# Mutations at the interface of a nanobody and a sunflower protein

The nanobody covered a largely helical surface on which aromatic and aliphatic side chains lay alongside several charged ones. This surface belonged to a Helianthus annuus protein of the pyruvate/phosphoenolpyruvate kinase-like domain superfamily.

Target sequence: MRCCTDELRVRAEELFRTATRDVKHYVEFWKQVPPTEPYRVILGDVRDKLYKTRERARHLLAHDISDVPEETN

Starting nanobody sequence: QVQLAESGGGLVQAGGSLRLSCAASGRTSSLYVMGWFRQAPGKERDFVAGISLDSGNTYYADSVKGRFTITRDNYKNTLYLQMDSLKPEDTAVYYCKGLYRDSSTGKFEHVWGQGTLVTVSS

Predicted starting complex, target first:
Amino acid sequence: MRCCTDELRVRAEELFRTATRDVKHYVEFWKQVPPTEPYRVILGDVRDKLYKTRERARHLLAHDISDVPEETN
Amino acid sequence: QVQLAESGGGLVQAGGSLRLSCAASGRTSSLYVMGWFRQAPGKERDFVAGISLDSGNTYYADSVKGRFTITRDNYKNTLYLQMDSLKPEDTAVYYCKGLYRDSSTGKFEHVWGQGTLVTVSS
Repeated sequence: MRCCTDELRVRAEELFRTATRDVKHYVEFWKQVPPTEPYRVILGDVRDKLYKTRERARHLLAHDISDVPEETN
Repeated sequence: QVQLAESGGGLVQAGGSLRLSCAASGRTSSLYVMGWFRQAPGKERDFVAGISLDSGNTYYADSVKGRFTITRDNYKNTLYLQMDSLKPEDTAVYYCKGLYRDSSTGKFEHVWGQGTLVTVSS
């Protein structure tokens, strides 16, 4: 049980770090698109998905690990 | 790397219909958005329609709403644009555009196809 829990924790930490990086890069990209572009609305959907992915990874860490280092920005 | 290839353009009379295809190849799992843009002679490239590949949400320019339909075949990695009730004003080169994440840099990039010409005669 400890071995499987440690693997899940490591994977969840990797997922959180990757999702956090993707959010950072995407927001930087998205902010450069002019707000008047109709295409920017579609790009907002992608931003929202990336936020949700990061939150899912954070949720996994909170359920499996009581003391989880937060990797942000 | 993602590559896009359009097909299906041609000459059609006003009121007619045409279906464009955009085949994606390469690292297609890295795609987040696909869409159609068009460029009439002497004009800027304008947005036509787009689809978010995760949610399936679709978006249309006002000038094509009710006449054009964007769809995607996930199994073939192909984007379609069904164009009905075509008008001479729809004459343009139509481009497929993709938004993907470059796995080596983590950055988000656009990719364009080569374009396919649609001519609508009166």

At the outset, CDR3 lay against target H25, Y26, F29 and Y39, while CDR1, CDR2 and two framework phenylalanines covered the stretch from target P38 to L50. All structures and effects on binding described here came from computational prediction, and none was measured. Each variant was made from, and compared with, the best design so far, termed the template.

1. G to A at position 50, combined with L to K at position 99, ranked far worse. Binder G50 in CDR2 had grazed target I42, and L99 in CDR3 had rested against target Y26 and F29. The variant could not be placed reliably. A charge among those rings or crowding at position 50 could have been responsible.

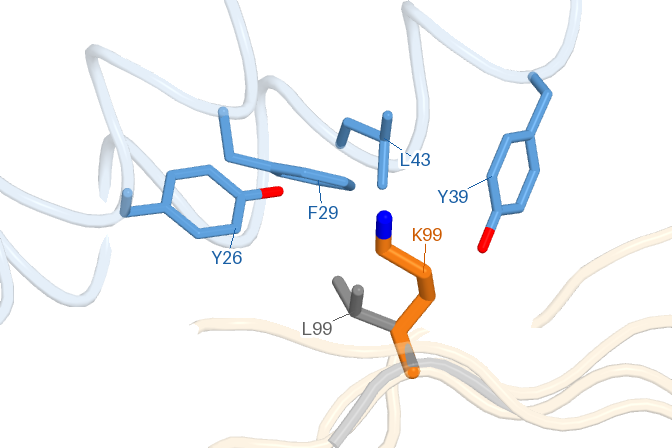
L to K at position 99, overlaid on the earlier pose, with the old side chain gray, the new one orange and target Y26, F29, Y39 and L43 blue. These views use one predicted model apiece and draw its polar contacts as dashes; only those that persist from model to model count as bonds in the text.

2. D to S at position 54 was predicted to bind better and became the template. This CDR2 residue gave up a salt bridge to target K49 but stayed against it, while binder F108 lost contact with target L50. These losses did not explain the gain.

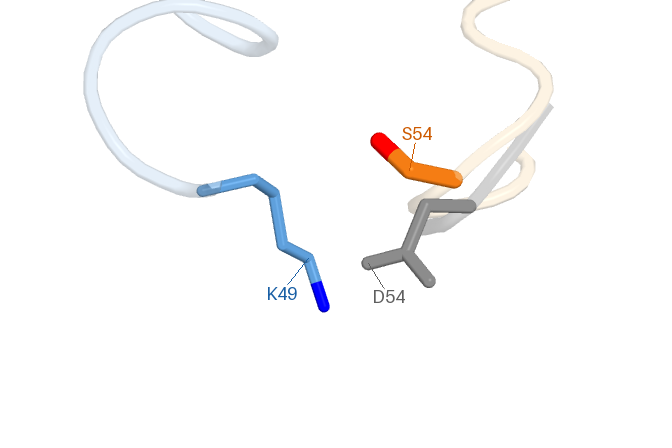
D to S at position 54, beside target K49.

3. H to F at position 110 outperformed the template in silico and was retained. The new CDR3 ring kept the contacts with target F29 and Y39 and also reached L43, suggesting that this hydrophobic patch preferred a nonpolar ring. Elsewhere, the backbone of binder G35 gained a hydrogen bond to target Y39, and binder F37 and S52 met target P38 and D45, respectively.

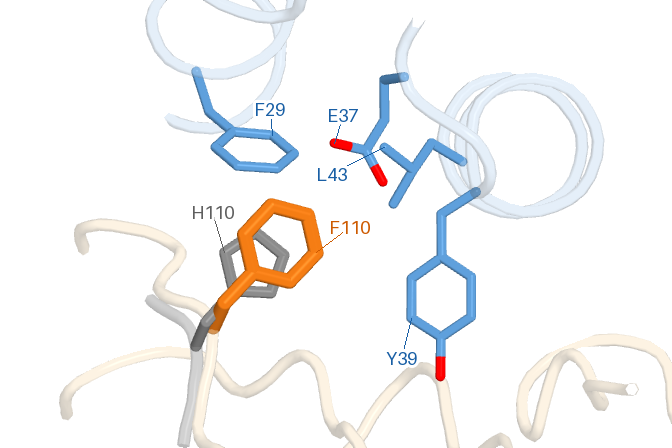
H to F at position 110, among target F29, E37, Y39 and L43.

4. K to W at position 97 and R to Q at position 101 were together expected to enhance affinity, and both were carried forward. In CDR3, tryptophan gave up lysine's salt bridge to target E37 and backbone hydrogen bond with Y39, but lay against both Y39 and I42. Glutamine replaced a salt bridge to target D22 with a hydrogen bond and removed a positive charge near target R21. Better nonpolar burial, less repulsion or both may have outweighed the losses, which included contacts of binder V33, G35 and F37 around target P38 and Y39.

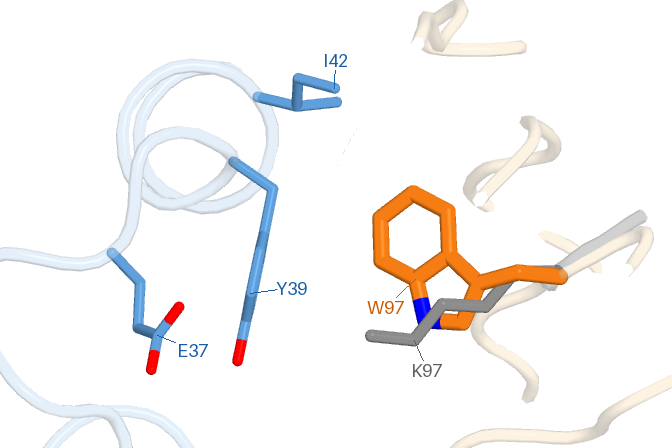
K to W at position 97, with target E37, Y39 and I42.

5. S to W at position 52 was predicted to weaken binding greatly. The CDR2 serine had sat against target D45, whereas tryptophan met target D22, Y26, V46 and L50 in a different binding orientation. The original arrangement probably could not accommodate the bulky indole.

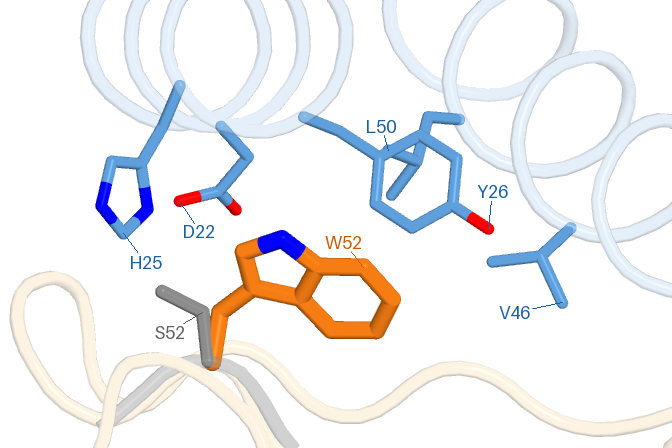
S to W at position 52, with the old binder overlaid on the new pose near target D22, H25, Y26, V46 and L50.

6. G to W at position 50 ranked far below the template. The light contact of glycine with target I42 gave way to a complex with no dependable orientation, as might be expected if there was little room for a side chain.

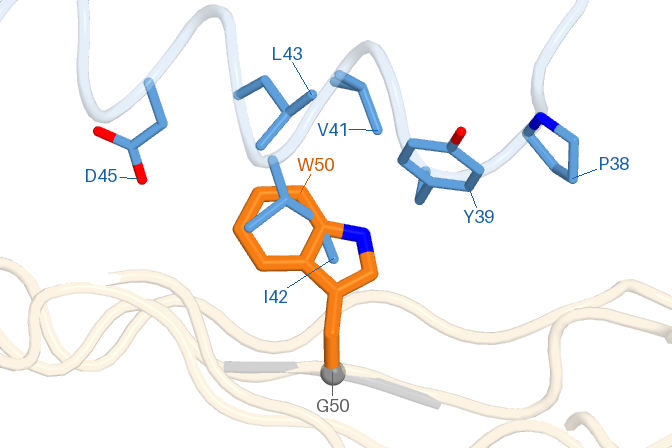
G to W at position 50, overlaid on the earlier pose near target P38, Y39, I42 and D45.

7. V to Y at position 33, together with G to N at position 50, underperformed by a wide margin in silico. The nanobody adopted another orientation, in which position 33 of CDR1 left target I42 for D22 and Y26 and hydrogen-bonded to the D22 backbone. Binder N50 only skimmed target V46. Either enlargement could have disrupted the fit around target I42.

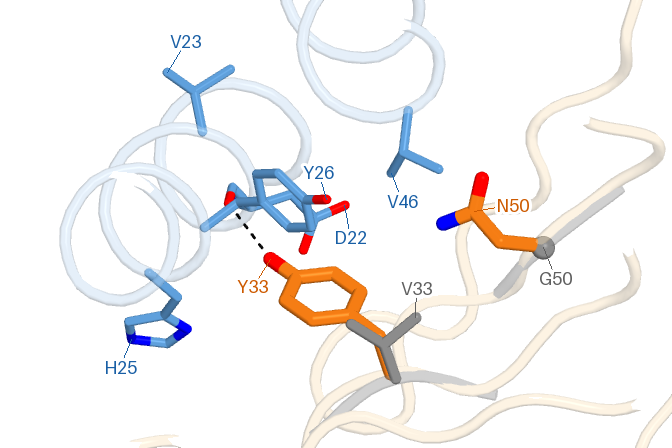
V to Y at position 33 and G to N at position 50, with the old binder overlaid on the new pose near target D22, Y26 and V46.

8. G to L at position 50 was predicted to bind much worse. Leucine reached target Y39 and I42, but the nanobody shifted, separating binder F47 from target I42 and binder S52 and S55 from target D45. Even a side chain suited to the hydrophobic surface apparently displaced its neighbours.

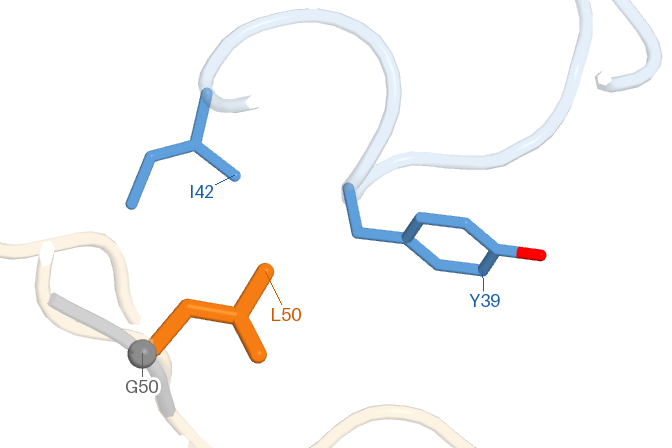
G to L at position 50, beside target Y39 and I42.

9. K to A at position 107 left the ranking essentially unchanged, and the template stood. Both residues only brushed target H25, so this CDR3 side chain seemed to contribute little. Binder S54 lost its contact with target K49 at no evident cost.

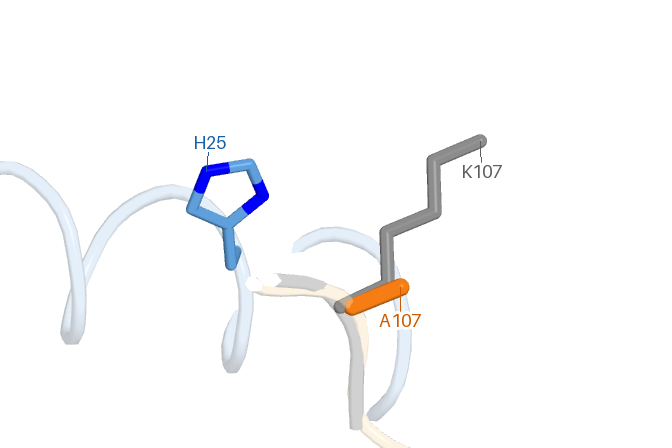
K to A at position 107, near target H25.

10. Y to V at position 59 ranked about level with the template and was not adopted. The CDR2 tyrosine had touched target V41 and I42 and hydrogen-bonded to D45, whereas valine touched P38 and I42. Binder F108 gained target D22, perhaps helping to offset contacts lost by binder F47, S52 and F110.

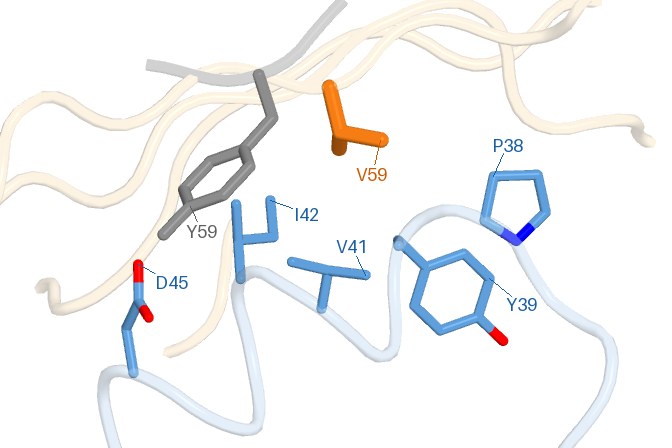
Y to V at position 59, with target P38, Y39, V41, I42 and D45.

11. F to L at position 108, paired with F to Y at position 110, was expected to reduce affinity sharply. Leucine kept target Y26 and F29 but lost H25. Tyrosine kept target F29 but lost L43, and hydrogen-bonded to Y39 instead of packing against it. Binder W97 and L99 also parted from target I42 and Y26, respectively. The missing ring, the added hydroxyl or both may have loosened CDR3.

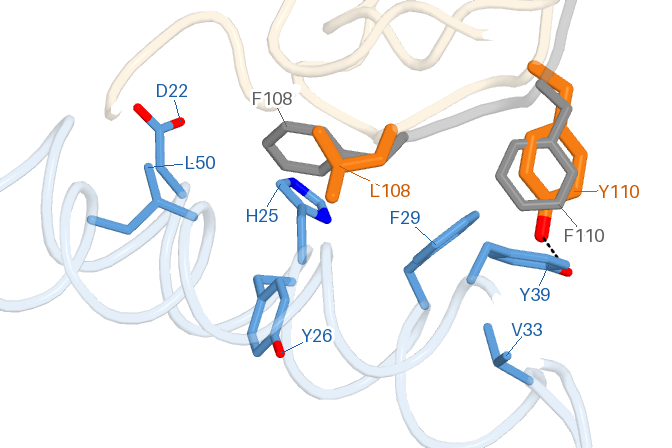
F to L at position 108 and F to Y at position 110, with target residues including H25, Y26, F29 and Y39.

12. W to A at position 97 was predicted to weaken binding. Alanine made no lasting contact where tryptophan had covered target Y39 and I42, and binder S52 left target D45. This single mutation supported a contribution from the large ring itself.

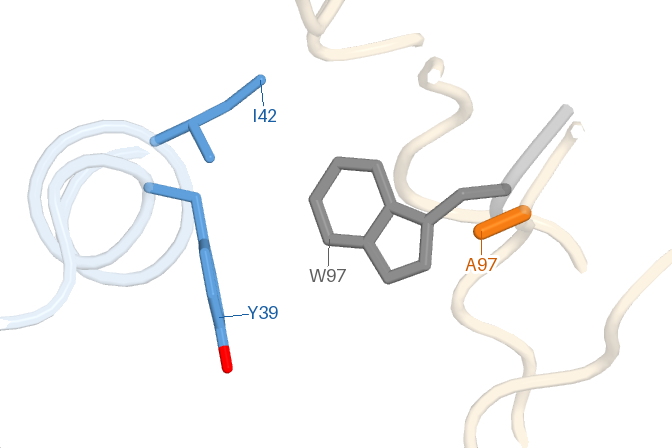
W to A at position 97, beside target Y39 and I42.

13. S to Y at position 52 performed much like the template in silico and was not kept. Tyrosine extended from target D45 to V46 and K49, and binder L99 gained target V46. However, binder S55 and N57 lost their hydrogen bonds to target D45, and binder S54 left target K49. New packing seemed to balance these losses, so this ring was tolerated where tryptophan had not been.

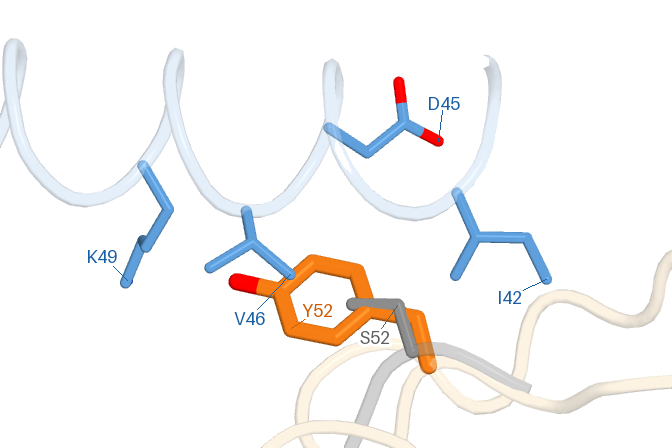
S to Y at position 52, with target I42, D45, V46 and K49.

14. A variant carrying L to F at position 99 and G to N at position 106 ranked worse. Phenylalanine added target L43 and V46 to the existing Y26 and F29 contacts, and asparagine settled against target R21 and H25, where glycine had only grazed H25. The added contacts did not explain the decline, although crowding or strain in CDR3 was possible.

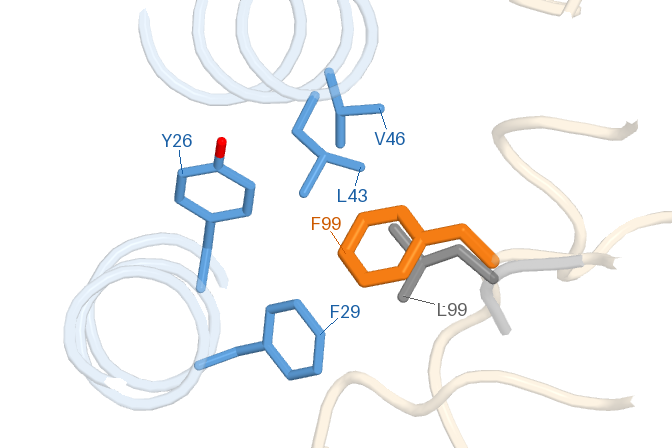
L to F at position 99, among target Y26, F29, L43 and V46.

15. N to Y at position 57 was predicted to bind about equally well, leaving the template in place. This CDR2 residue traded a hydrogen bond to target D45 for contact with V41 and I42. Binder Y59 gained target P38 but lost its own bond to D45, and binder W97 lost target I42. The exchange appeared roughly even.

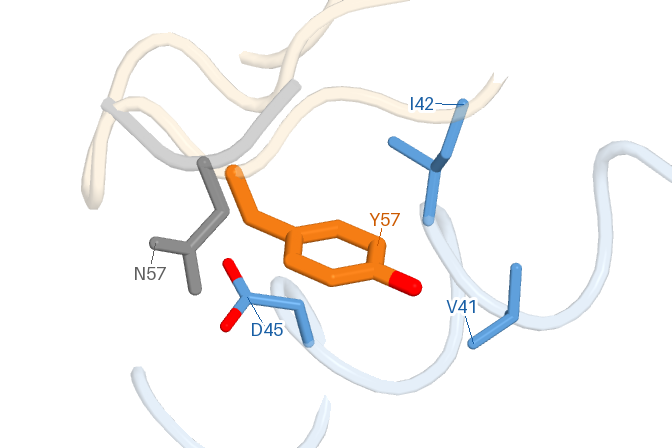
N to Y at position 57, near target V41, I42 and D45.

16. I to N at position 51 made no appreciable difference to the ranking and was set aside. The CDR2 isoleucine had scarcely reached target I42 and asparagine made no stable contact, consistent with a minor interface role, although binder S52 lost target D45.

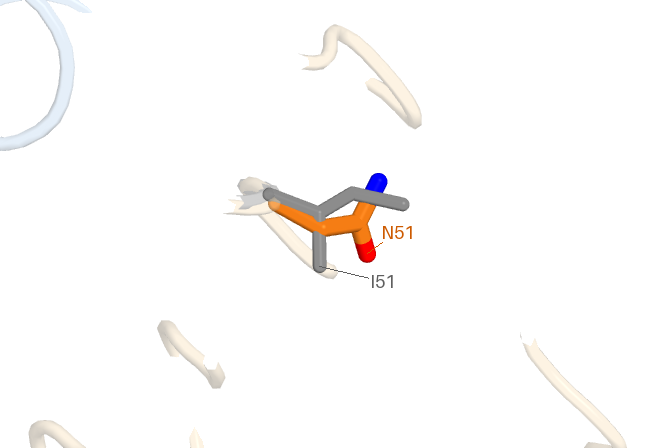
I to N at position 51, with no target residue near enough to be drawn.

17. With S to N at position 52, expected affinity stayed about the same, and the template was retained. Asparagine lay only loosely near target I42, D45 and V46. Binder S55 and N57 lost their hydrogen bonds to target D45, and binder S54 left target K49, suggesting that these polar contacts were dispensable.

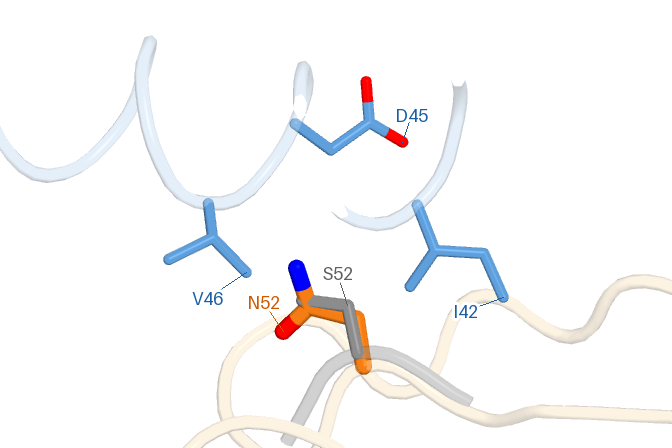
S to N at position 52, with target I42, D45 and V46.

The best design overall was variant 4, which carried D to S at position 54, K to W at position 97, R to Q at position 101 and H to F at position 110. It ranked far better than the starting nanobody, and its interface was predicted with confidence.

Final sequence: QVQLAESGGGLVQAGGSLRLSCAASGRTSSLYVMGWFRQAPGKERDFVAGISLSSGNTYYADSVKGRFTITRDNYKNTLYLQMDSLKPEDTAVYYCWGLYQDSSTGKFEFVWGQGTLVTVSS

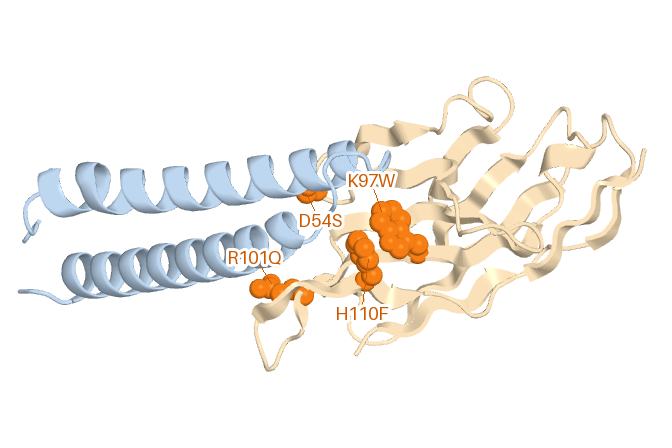
The final complex, with the target pale blue, the binder pale orange and side chains that differ from the start as orange spheres.

The predictions favored a nonpolar CDR3 face over target Y26, F29, Y39, I42 and L43, with tryptophan at binder position 97, leucine at 99 and phenylalanine at 108 and 110. Single mutations supported the choices at 97 and 110, whereas 99 and 108 were changed only in pairs. Binder Y32, V33, F37 and F47 completed the hydrophobic cover. Near the target's charges, neutral polar residues were favored over the original salt-bridging ones: serine at 54 and, less certainly, glutamine at 101. The CDR2 hydrogen bonds to target D45 could be exchanged with little predicted effect.

The predictions argued against replacing glycine at binder position 50, placing tryptophan at 52 or removing the ring at 97, and, on the evidence of paired mutations, against adding charge or polarity to the hydrophobic CDR3 face. Overall, they favored nonpolar packing that preserved the nanobody's orientation, and additional contacts alone did not ensure a better design.